# Reviewing a minibinder against a DUF4376 protein

A lone tryptophan marks one edge of this helical site on a DUF4376 domain-containing protein from Pseudomonadota. All structures and outcomes here were predicted rather than measured, and real binding may differ.

Target: MKYYVNADGRYLGGWDAEPPEGAVEVESAPSDARQPWLGDGWGDIPAEPITTAAVDAERNRRISTGFEFGGHIFQSRLPDGVNPGDWEVFSGKALEALIAVMGGAQTGDLRWSDPDEDFAWIAADNSRVPMDAQTVIELGKAASAHRSRCTFAGSDLKAKSPIPADYSDDKWWP

Starting binder: QSLSNYFNNDNNKELLRRALRYVEEHPDDEDLAAAVAAFAFDVLSRFGDDDEDLYRRAARMAERADEDLYEFFRRLR

Co-folded model of the target and the binder:
């Protein structure tokens, strides 16, 4: 049994007689047929290409890890089919706060959302952070910026050809 | 009390419509336009919404105030 590659170094198999035309004999079969012949030995199995789906998953993971605002970390979980996550609340409360400010809500007013109850946002450590409407608008802008930056970083990665194998390294992300 | 029941996509879209109307009636307030555009991004991008009027109005707000966000709105559809 003799072993052969084509002119590009791709393994063709083993033959006892009549190998394919243009085949080049090599000393041994590879451990895996995908290994390229490098002229003096077998190389590593080629890495699978990074997909846009893999970049999207990493983007979503980074969106979901939380963000810092005003000395606190706030949760930013995306929906997971059971829990709706935090993003509908960011959107809704930020818009409600904006409407309250347009309606004359004053700085320091904690009753802008409910006249009977001071408003507070629950941070990732479960502390209650009192916020007026103006502060909730700024929190919403910080949340939006966090998601935007992750989204654009993922978009930039997906535009590369090929997508870098190290796409998950922090250097690619905000 | 579930905040998701109060802040579902239909309710957030109605809040967004109110905010957009206000910004459209006050065209000189660029900071307000940027804020509304950012919040529209959160509402519209998450659900793949086909409300073309709402999308276009939000994109116009972004164009006035935030080139990076405007580019993202343009790609969202």
């Amino acid at each position: 049994m003799k072993y052969y590659v084509n002119a590009d170094g791709r393994y063709l198999g083993g033959w006892d007689a009549e190998p394919p035309e243009g085949a080049v004999e090599v000393e041994s079969a590879p451990s895996d047929a995908r290994q390229p012949w490098l002229g003096d030995g077998w190389g590593d199995i080629p890495a699978e290409p990074i997909t846009t789906a893999a970049v999207d998953a990493e983007r979503n993971r980074r969106i979901s890890t939380g963000f810092e605002f005003g000395g606190h970390i706030f949760q930013s979980r995306l929906p997971d089919g059971v829990n709706p996550g935090d993003w509908e609340v960011f959107s809704g409360k930020a818009l409600e706060a904006l409407i309250a400010v347009m309606g004359g809500a004053q700085t320091g007013d904690l009753r802008w959302s409910d006249p009977d109850e001071d408003f507070a946002w629950i941070a990732a450590d479960n502390s209650r952070v009192p916020m007026d409407a103006q502060t909730v608008i700024e929190l919403g802008k910080a949340a939006s910026a966090h998601r935007s930056r992750c989204t654009f970083a993922g978009s930039d990665l997906k535009a590369k050809s090929p997508i870098p194998a190290d796409y998950s390294d922090d250097k690619w992300w905000p | 009390q579930s905040l998701s029941n109060y802040f579902n996509n239909d309710n957030n879209k109605e809040l967004l419509r109110r905010a957009l109307r206000y910004v459209e009636e006050h065209p000189d307030d660029e900071d307000l336009a940027a804020a509304v555009a950012a919040f529209a991004f959160d509402v519209l991008s998450r659900f793949g919404d086909d409300d073309e009027d709402l999308y276009r109005r939000a994109a116009r707000m972004a164009e006035r105030a935030d080139e990076d966000l405007y580019e993202f709105f343009r790609r969202l559809r």

Each design was compared with the baseline, the best binder up to that point. Every swap was in the 77-residue binder, and all residues named with numbers above 77 are the target's.

## 1. Position 68

Leucine in place of Asp68: probable impairment of predicted binding. Asp68, on helix 4, had no lasting target contact, and the variant could not be placed reliably, so the loss went unexplained.

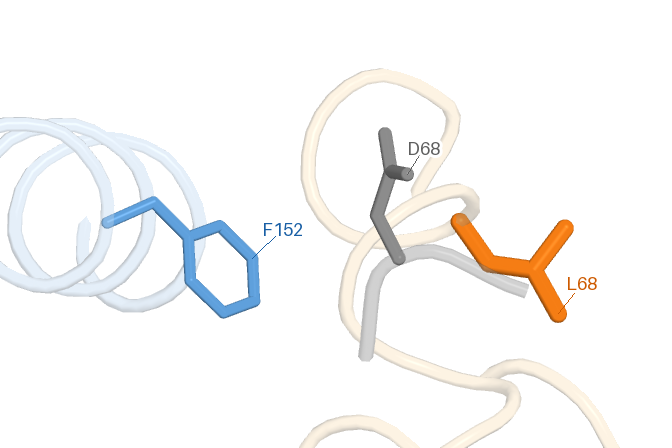
Leucine (orange) in place of Asp68 (gray), overlaid on the earlier pose near target Phe152 (blue). Here and below, any dashes link polar atoms that lie close in one sampled model; the text goes by what most predictions agree on, which may be fewer bonds.

## 2. Positions 7, 41 and 46

With leucine in place of Phe7 and valines in place of Phe41 and Arg46, modelled binding appeared unaffected. All three positions lost touch with the target. Removing Arg46's positive charge from beside target Arg147 may have offset that.

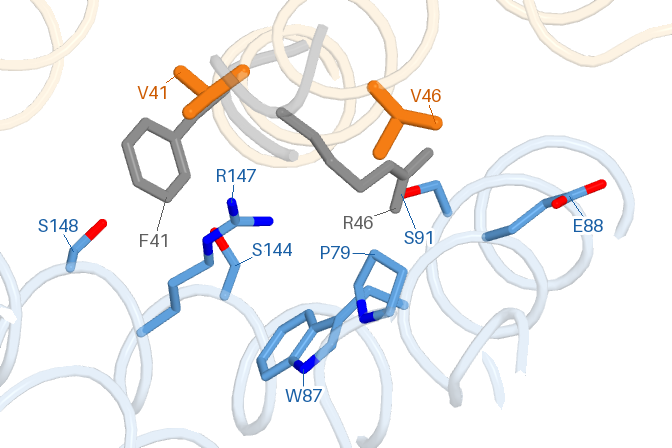
Valines at 41 and 46, with target Trp87, Ser144 and Arg147.

## 3. Position 75

With leucine in place of Arg75, the binder was expected to bind as before. The arginine had only grazed target Ser155 and leucine found no partner, so little seemed at stake.

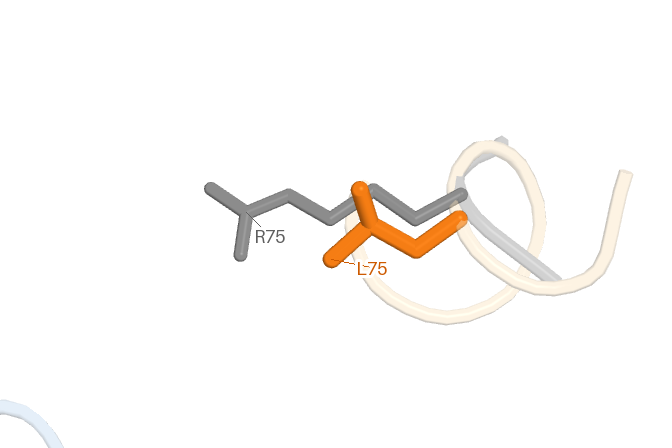
Leucine in place of Arg75, with the old binder overlaid on the new pose.

## 4. Position 41

Methionine in place of Phe41: probable impairment of computed binding. The ring, on helix 2, had merely brushed target Ser144 and Ser148. The variant's placement was uncertain, leaving the cause unclear.

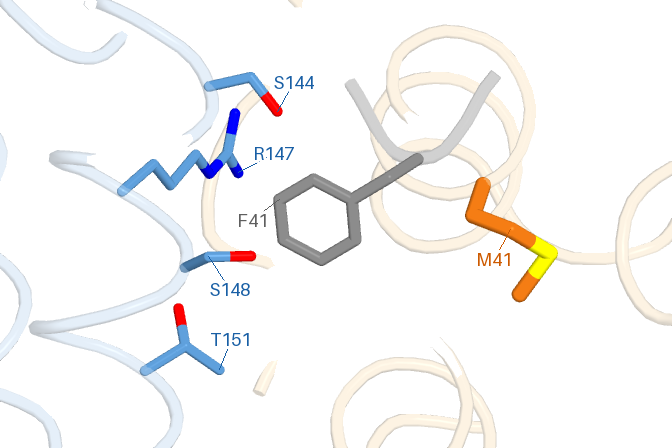
Methionine at 41, overlaid on the earlier pose near target Ser144 and Ser148.

## 5. Position 39

With isoleucine in place of Phe39, predicted binding appeared greatly enhanced. This helix 2 position kept target Ala94, Leu95, Gly140 and Lys141 while trading Ile137 for Leu98. Binder Val36 also reached Leu98, and Arg46 formed a salt bridge with Glu88. The smaller hydrophobic side chain probably seated the helix better between the target's helices. This became the baseline.

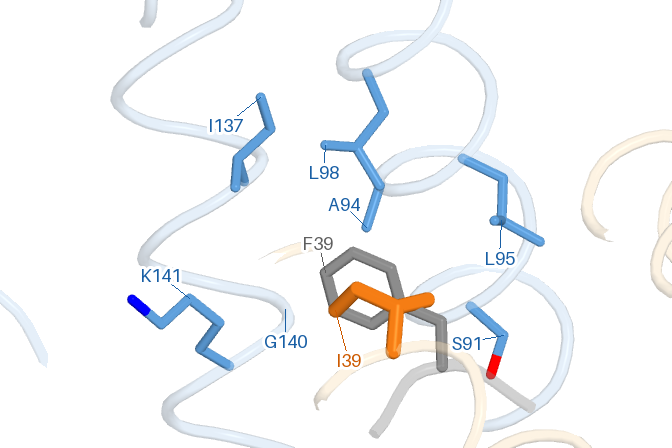
Isoleucine at 39 among target Ala94, Leu95, Leu98 and Gly140.

## 6. Positions 41 and 42

With valine in place of Phe41 and tryptophan in place of Asp42, the binder was expected to bind more loosely. Valine gave up packing against target Ser148 and Phe152. Tryptophan reached Arg147 and hydrogen-bonded to Ser144, but lost aspartate's bond to Ser91. Either swap could have been responsible.

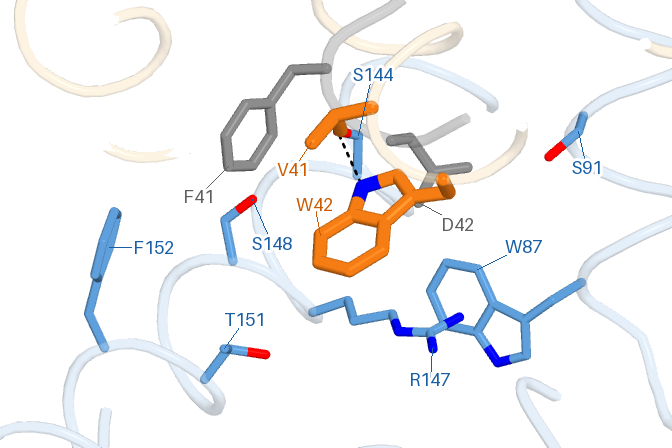
Valine at 41 and tryptophan at 42, with target Ser91, Ser144 and Phe152.

## 7. Positions 7 and 12

Arginine in place of Phe7 and leucine in place of Asn12: probable large impairment of modelled binding. Phe7 had covered target Glu88, Val89, Gly92, Lys93 and Glu96, whereas arginine met only Pro84 and Glu88. Leu12 traded hydrogen bonds to Glu88 for contact with Ser91, and the binder shifted. Arginine's salt bridge to Glu88 apparently could not replace a broad, flat ring.

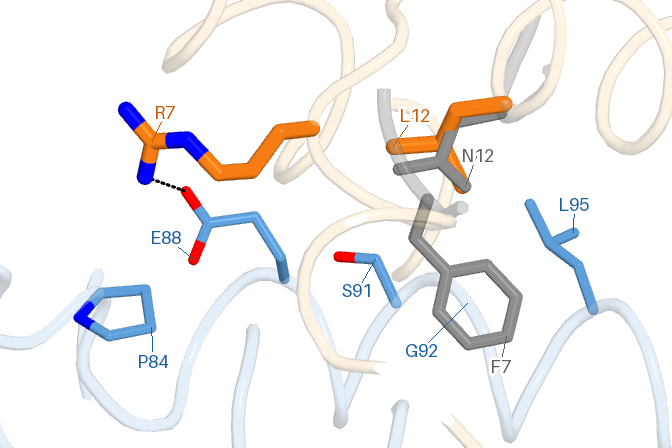
Arginine at 7 and leucine at 12 near target Glu88 and Ser91, with the old binder overlaid on the new pose.

## 8. Positions 12 and 72

With leucine in place of Asn12 and tryptophan in place of Phe72, computed binding appeared enhanced. Leu12 again left target Glu88 for Ser91. Phe72 had touched only Phe152, while the larger indole added Ala145, Ser148 and Arg149. That wider coverage plausibly helped, though neither swap was tested alone. Both were carried forward.

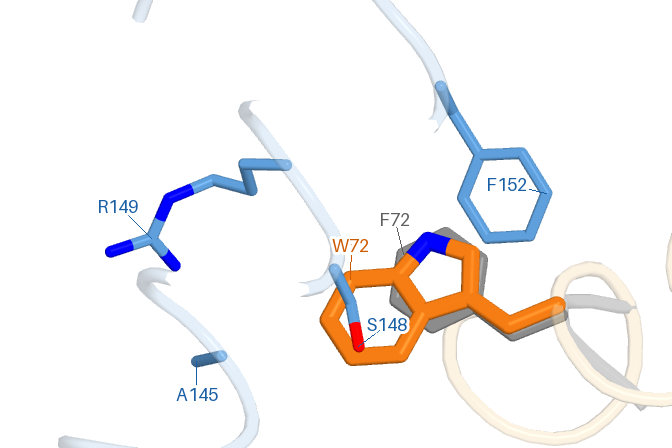
Tryptophan at 72 with target Ala145, Ser148, Arg149 and Phe152.

## 9. Positions 4 and 41

With asparagine in place of Ser4 and tyrosine in place of Phe41, the binder was predicted to bind far more loosely. Position 4 lost target Pro84, and position 41 kept Ser148 but lost Phe152. The added hydroxyl may have fitted poorly, but these modest changes hardly explained so large a drop.

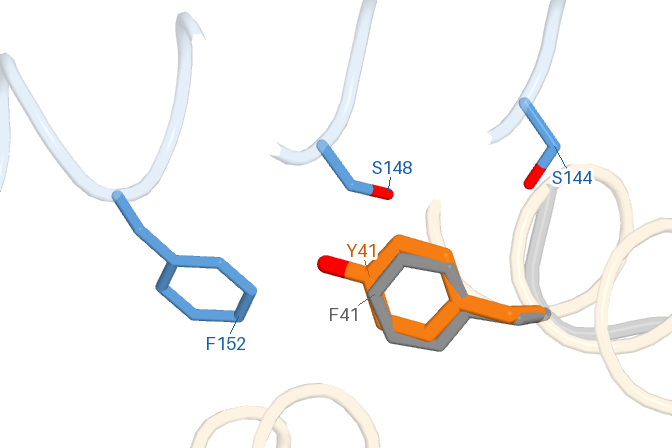
Tyrosine at 41 with target Ser144, Ser148 and Phe152.

## 10. Positions 7 and 12

Leucine in place of Phe7 and glutamate in place of Leu12: probable large impairment of predicted binding. Leu7 retained only target Gly92. Glu12 hydrogen-bonded to Ser91, while binder Asp42 lost its own bond there. The glutamate also lay against nonpolar Leu95, perhaps a costly place for a charge.

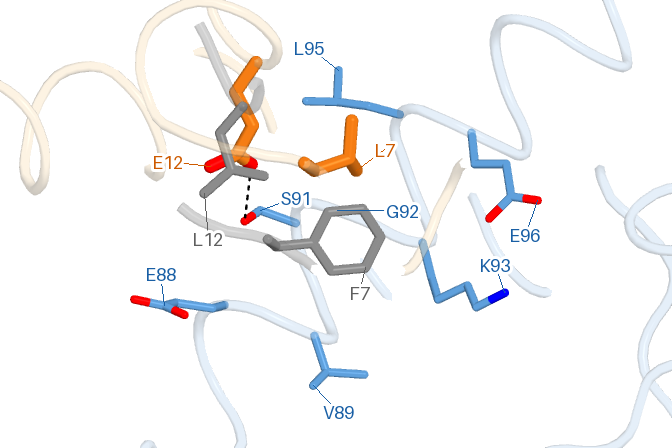
Leucine at 7 and glutamate at 12, with target Ser91, Gly92 and Leu95.

## 11. Positions 7 and 75

With leucine in place of Phe7 and tyrosine in place of Arg75, modelled binding appeared sharply diminished. Leu7 again held only target Gly92. In this baseline Arg75 lay against Phe152 and formed a salt bridge with Asp156, and tyrosine did neither. Position 75 therefore seemed to have more to lose than in design 3.

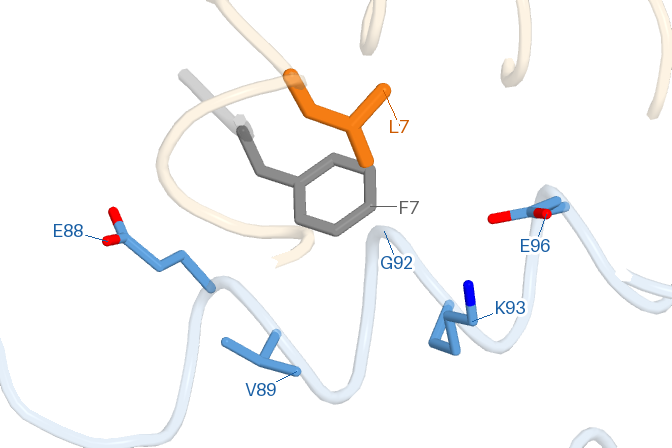
Leucine at 7 with target Glu88, Gly92 and Glu96.

## 12. Positions 16, 41 and 42

With histidine in place of Leu16, valine in place of Phe41 and proline in place of Asp42, the binder was expected to bind much more loosely. His16 kept target Leu95 and bonded to Ser91, but Val41 lost contact, Pro42 only skimmed Arg147, and the binder moved. Proline, lacking a backbone amide hydrogen, may have disturbed helix 2.

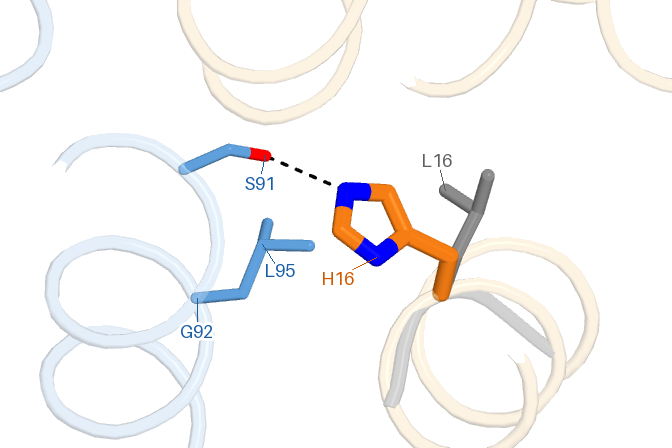
Histidine at 16 near target Ser91 and Leu95, with the old binder overlaid on the new pose.

## 13. Positions 35, 42 and 46

Serine in place of Ala35, methionine in place of Asp42 and valine in place of Arg46: probable improvement in computed binding. Ser35 gained a hydrogen bond to target Lys141. Met42 gave up the Ser91 bond and stretched across Trp87, Phe90, Gly140 and Ser144. Val46 lost arginine's hydrogen bonds but stayed against Trp87 and Arg147, without the like charge. Nonpolar side chains seemed to suit this aromatic patch, though no swap was isolated. All three entered the baseline.

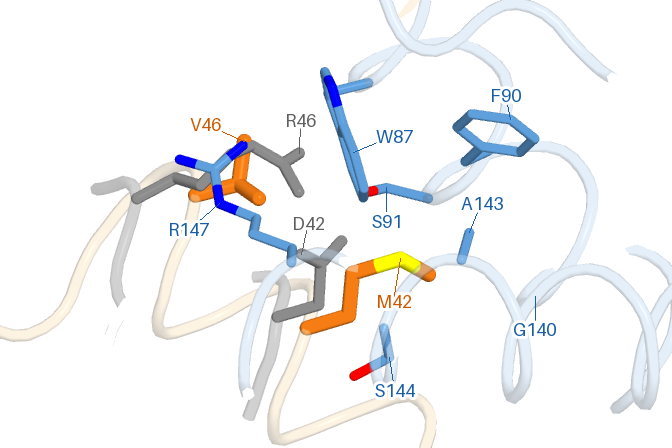
Methionine at 42 and valine at 46, with target Trp87, Phe90 and Arg147.

## 14. Position 35

With tyrosine in place of Ser35, predicted binding appeared greatly diminished. The hydrogen bond to target Lys141 gave way to one with Glu138, plus packing on Ile137, Glu138 and Lys141. Despite the added contacts, the ring may have been too bulky here.

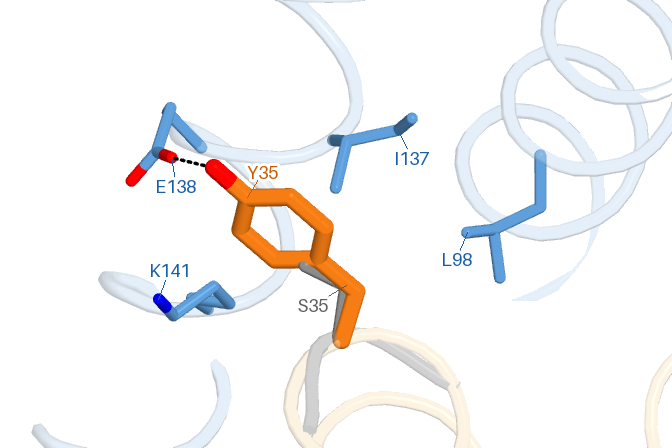
Tyrosine at 35 with target Ile137, Glu138 and Lys141.

## 15. Positions 2, 7 and 38

With asparagine in place of Ser2, leucine in place of Phe7 and valine in place of Ala38, the binder was predicted to bind as before. Asn2 grazed target Val89, and Leu7 lost most of the ring's contacts. Val38 kept Lys141 and added a backbone hydrogen bond to Ser144, while binder Tyr6 covered Gly92, possibly compensating.

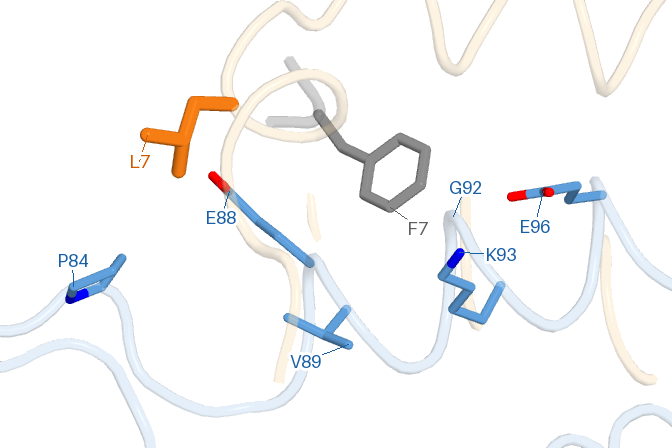
Leucine at 7 with target Pro84, Glu88 and Gly92.

## 16. Positions 6, 15 and 42

Tryptophan in place of Tyr6, glutamate in place of Leu15 and isoleucine in place of Met42: probable large impairment of modelled binding. Trp6 gained target Gly92 and Glu96, and Ile42 exchanged Phe90 for Ser91. Glu15 scarcely reached Leu95 and Ile99, where leucine had packed. A charge beside that hydrophobic pair was one likely cost.

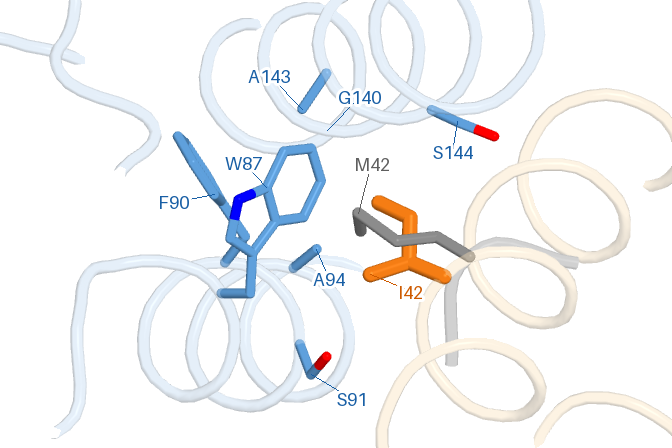
Isoleucine at 42 with target Trp87, Phe90 and Ser91.

## 17. Positions 15, 19 and 38

With serine in place of Leu15, valine in place of Ala19 and threonine in place of Ala38, computed binding appeared unaffected. Ser15 lost target Ile99, but Val19 packed against Leu98, Ile99 and Met102, perhaps filling in from one helical turn away. Thr38 kept Lys141, and its backbone bonded to Ser144.

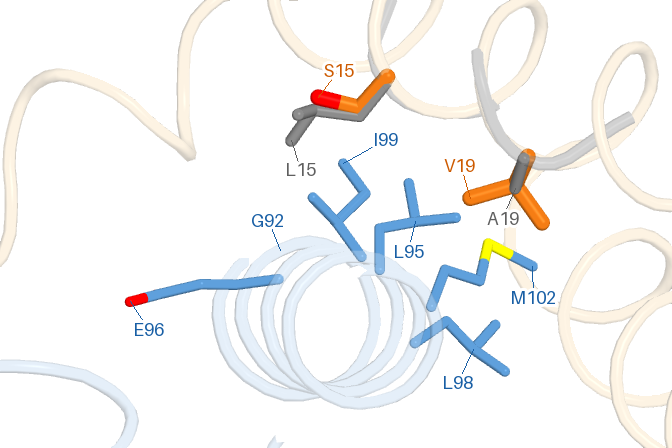
Serine at 15 and valine at 19, with target Leu95, Ile99 and Met102.

## 18. Position 68

With glutamate in place of Asp68, the binder was expected to bind as before. The longer side chain formed a salt bridge with target Arg149, where aspartate had no partner. Water may have weakened this pairing at the interface's edge.

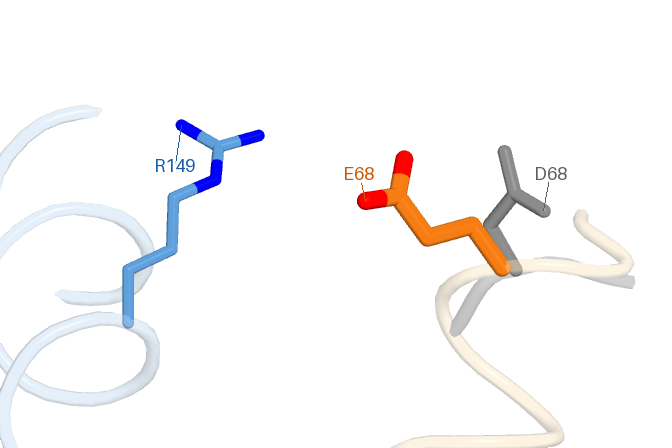
Glutamate at 68 with target Arg149.

## What the predictions favored

Design 13 was the best overall, with far better predicted binding than the start. It carried Leu12, Ser35, Ile39, Met42, Val46 and Trp72.

Final binder: QSLSNYFNNDNLKELLRRALRYVEEHPDDEDLAASVAAIAFMVLSVFGDDDEDLYRRAARMAERADEDLYEWFRRLR

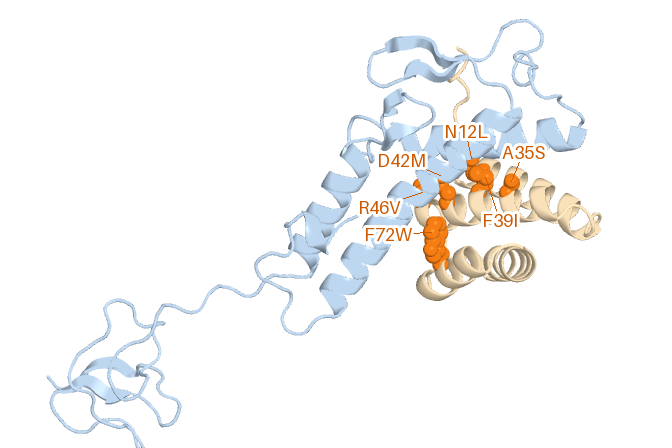
The final complex, with the target pale blue, the binder pale orange and the swapped side chains as orange spheres.

The predictions favored a largely nonpolar face on helix 2. Isoleucine at 39, against target Ala94, Leu95 and Leu98, had the clearest support. Grouped swaps supported methionine at 42 and valine at 46 beside Trp87, a small hydrogen-bonding residue at 35, leucine at 12, and tryptophan at 72 by Phe152. Around these, the models favored keeping phenylalanine at 7 and 41, hydrophobic cover over target Leu95 and Ile99, and Arg75 opposite Asp156, although some backgrounds tolerated losing Phe7, Phe41 or Arg75. They disfavored aromatic bulk at 35 and 39, methionine at 41 and leucine at 68, and, less certainly, glutamate at 12 or 15 and proline or tryptophan at 42.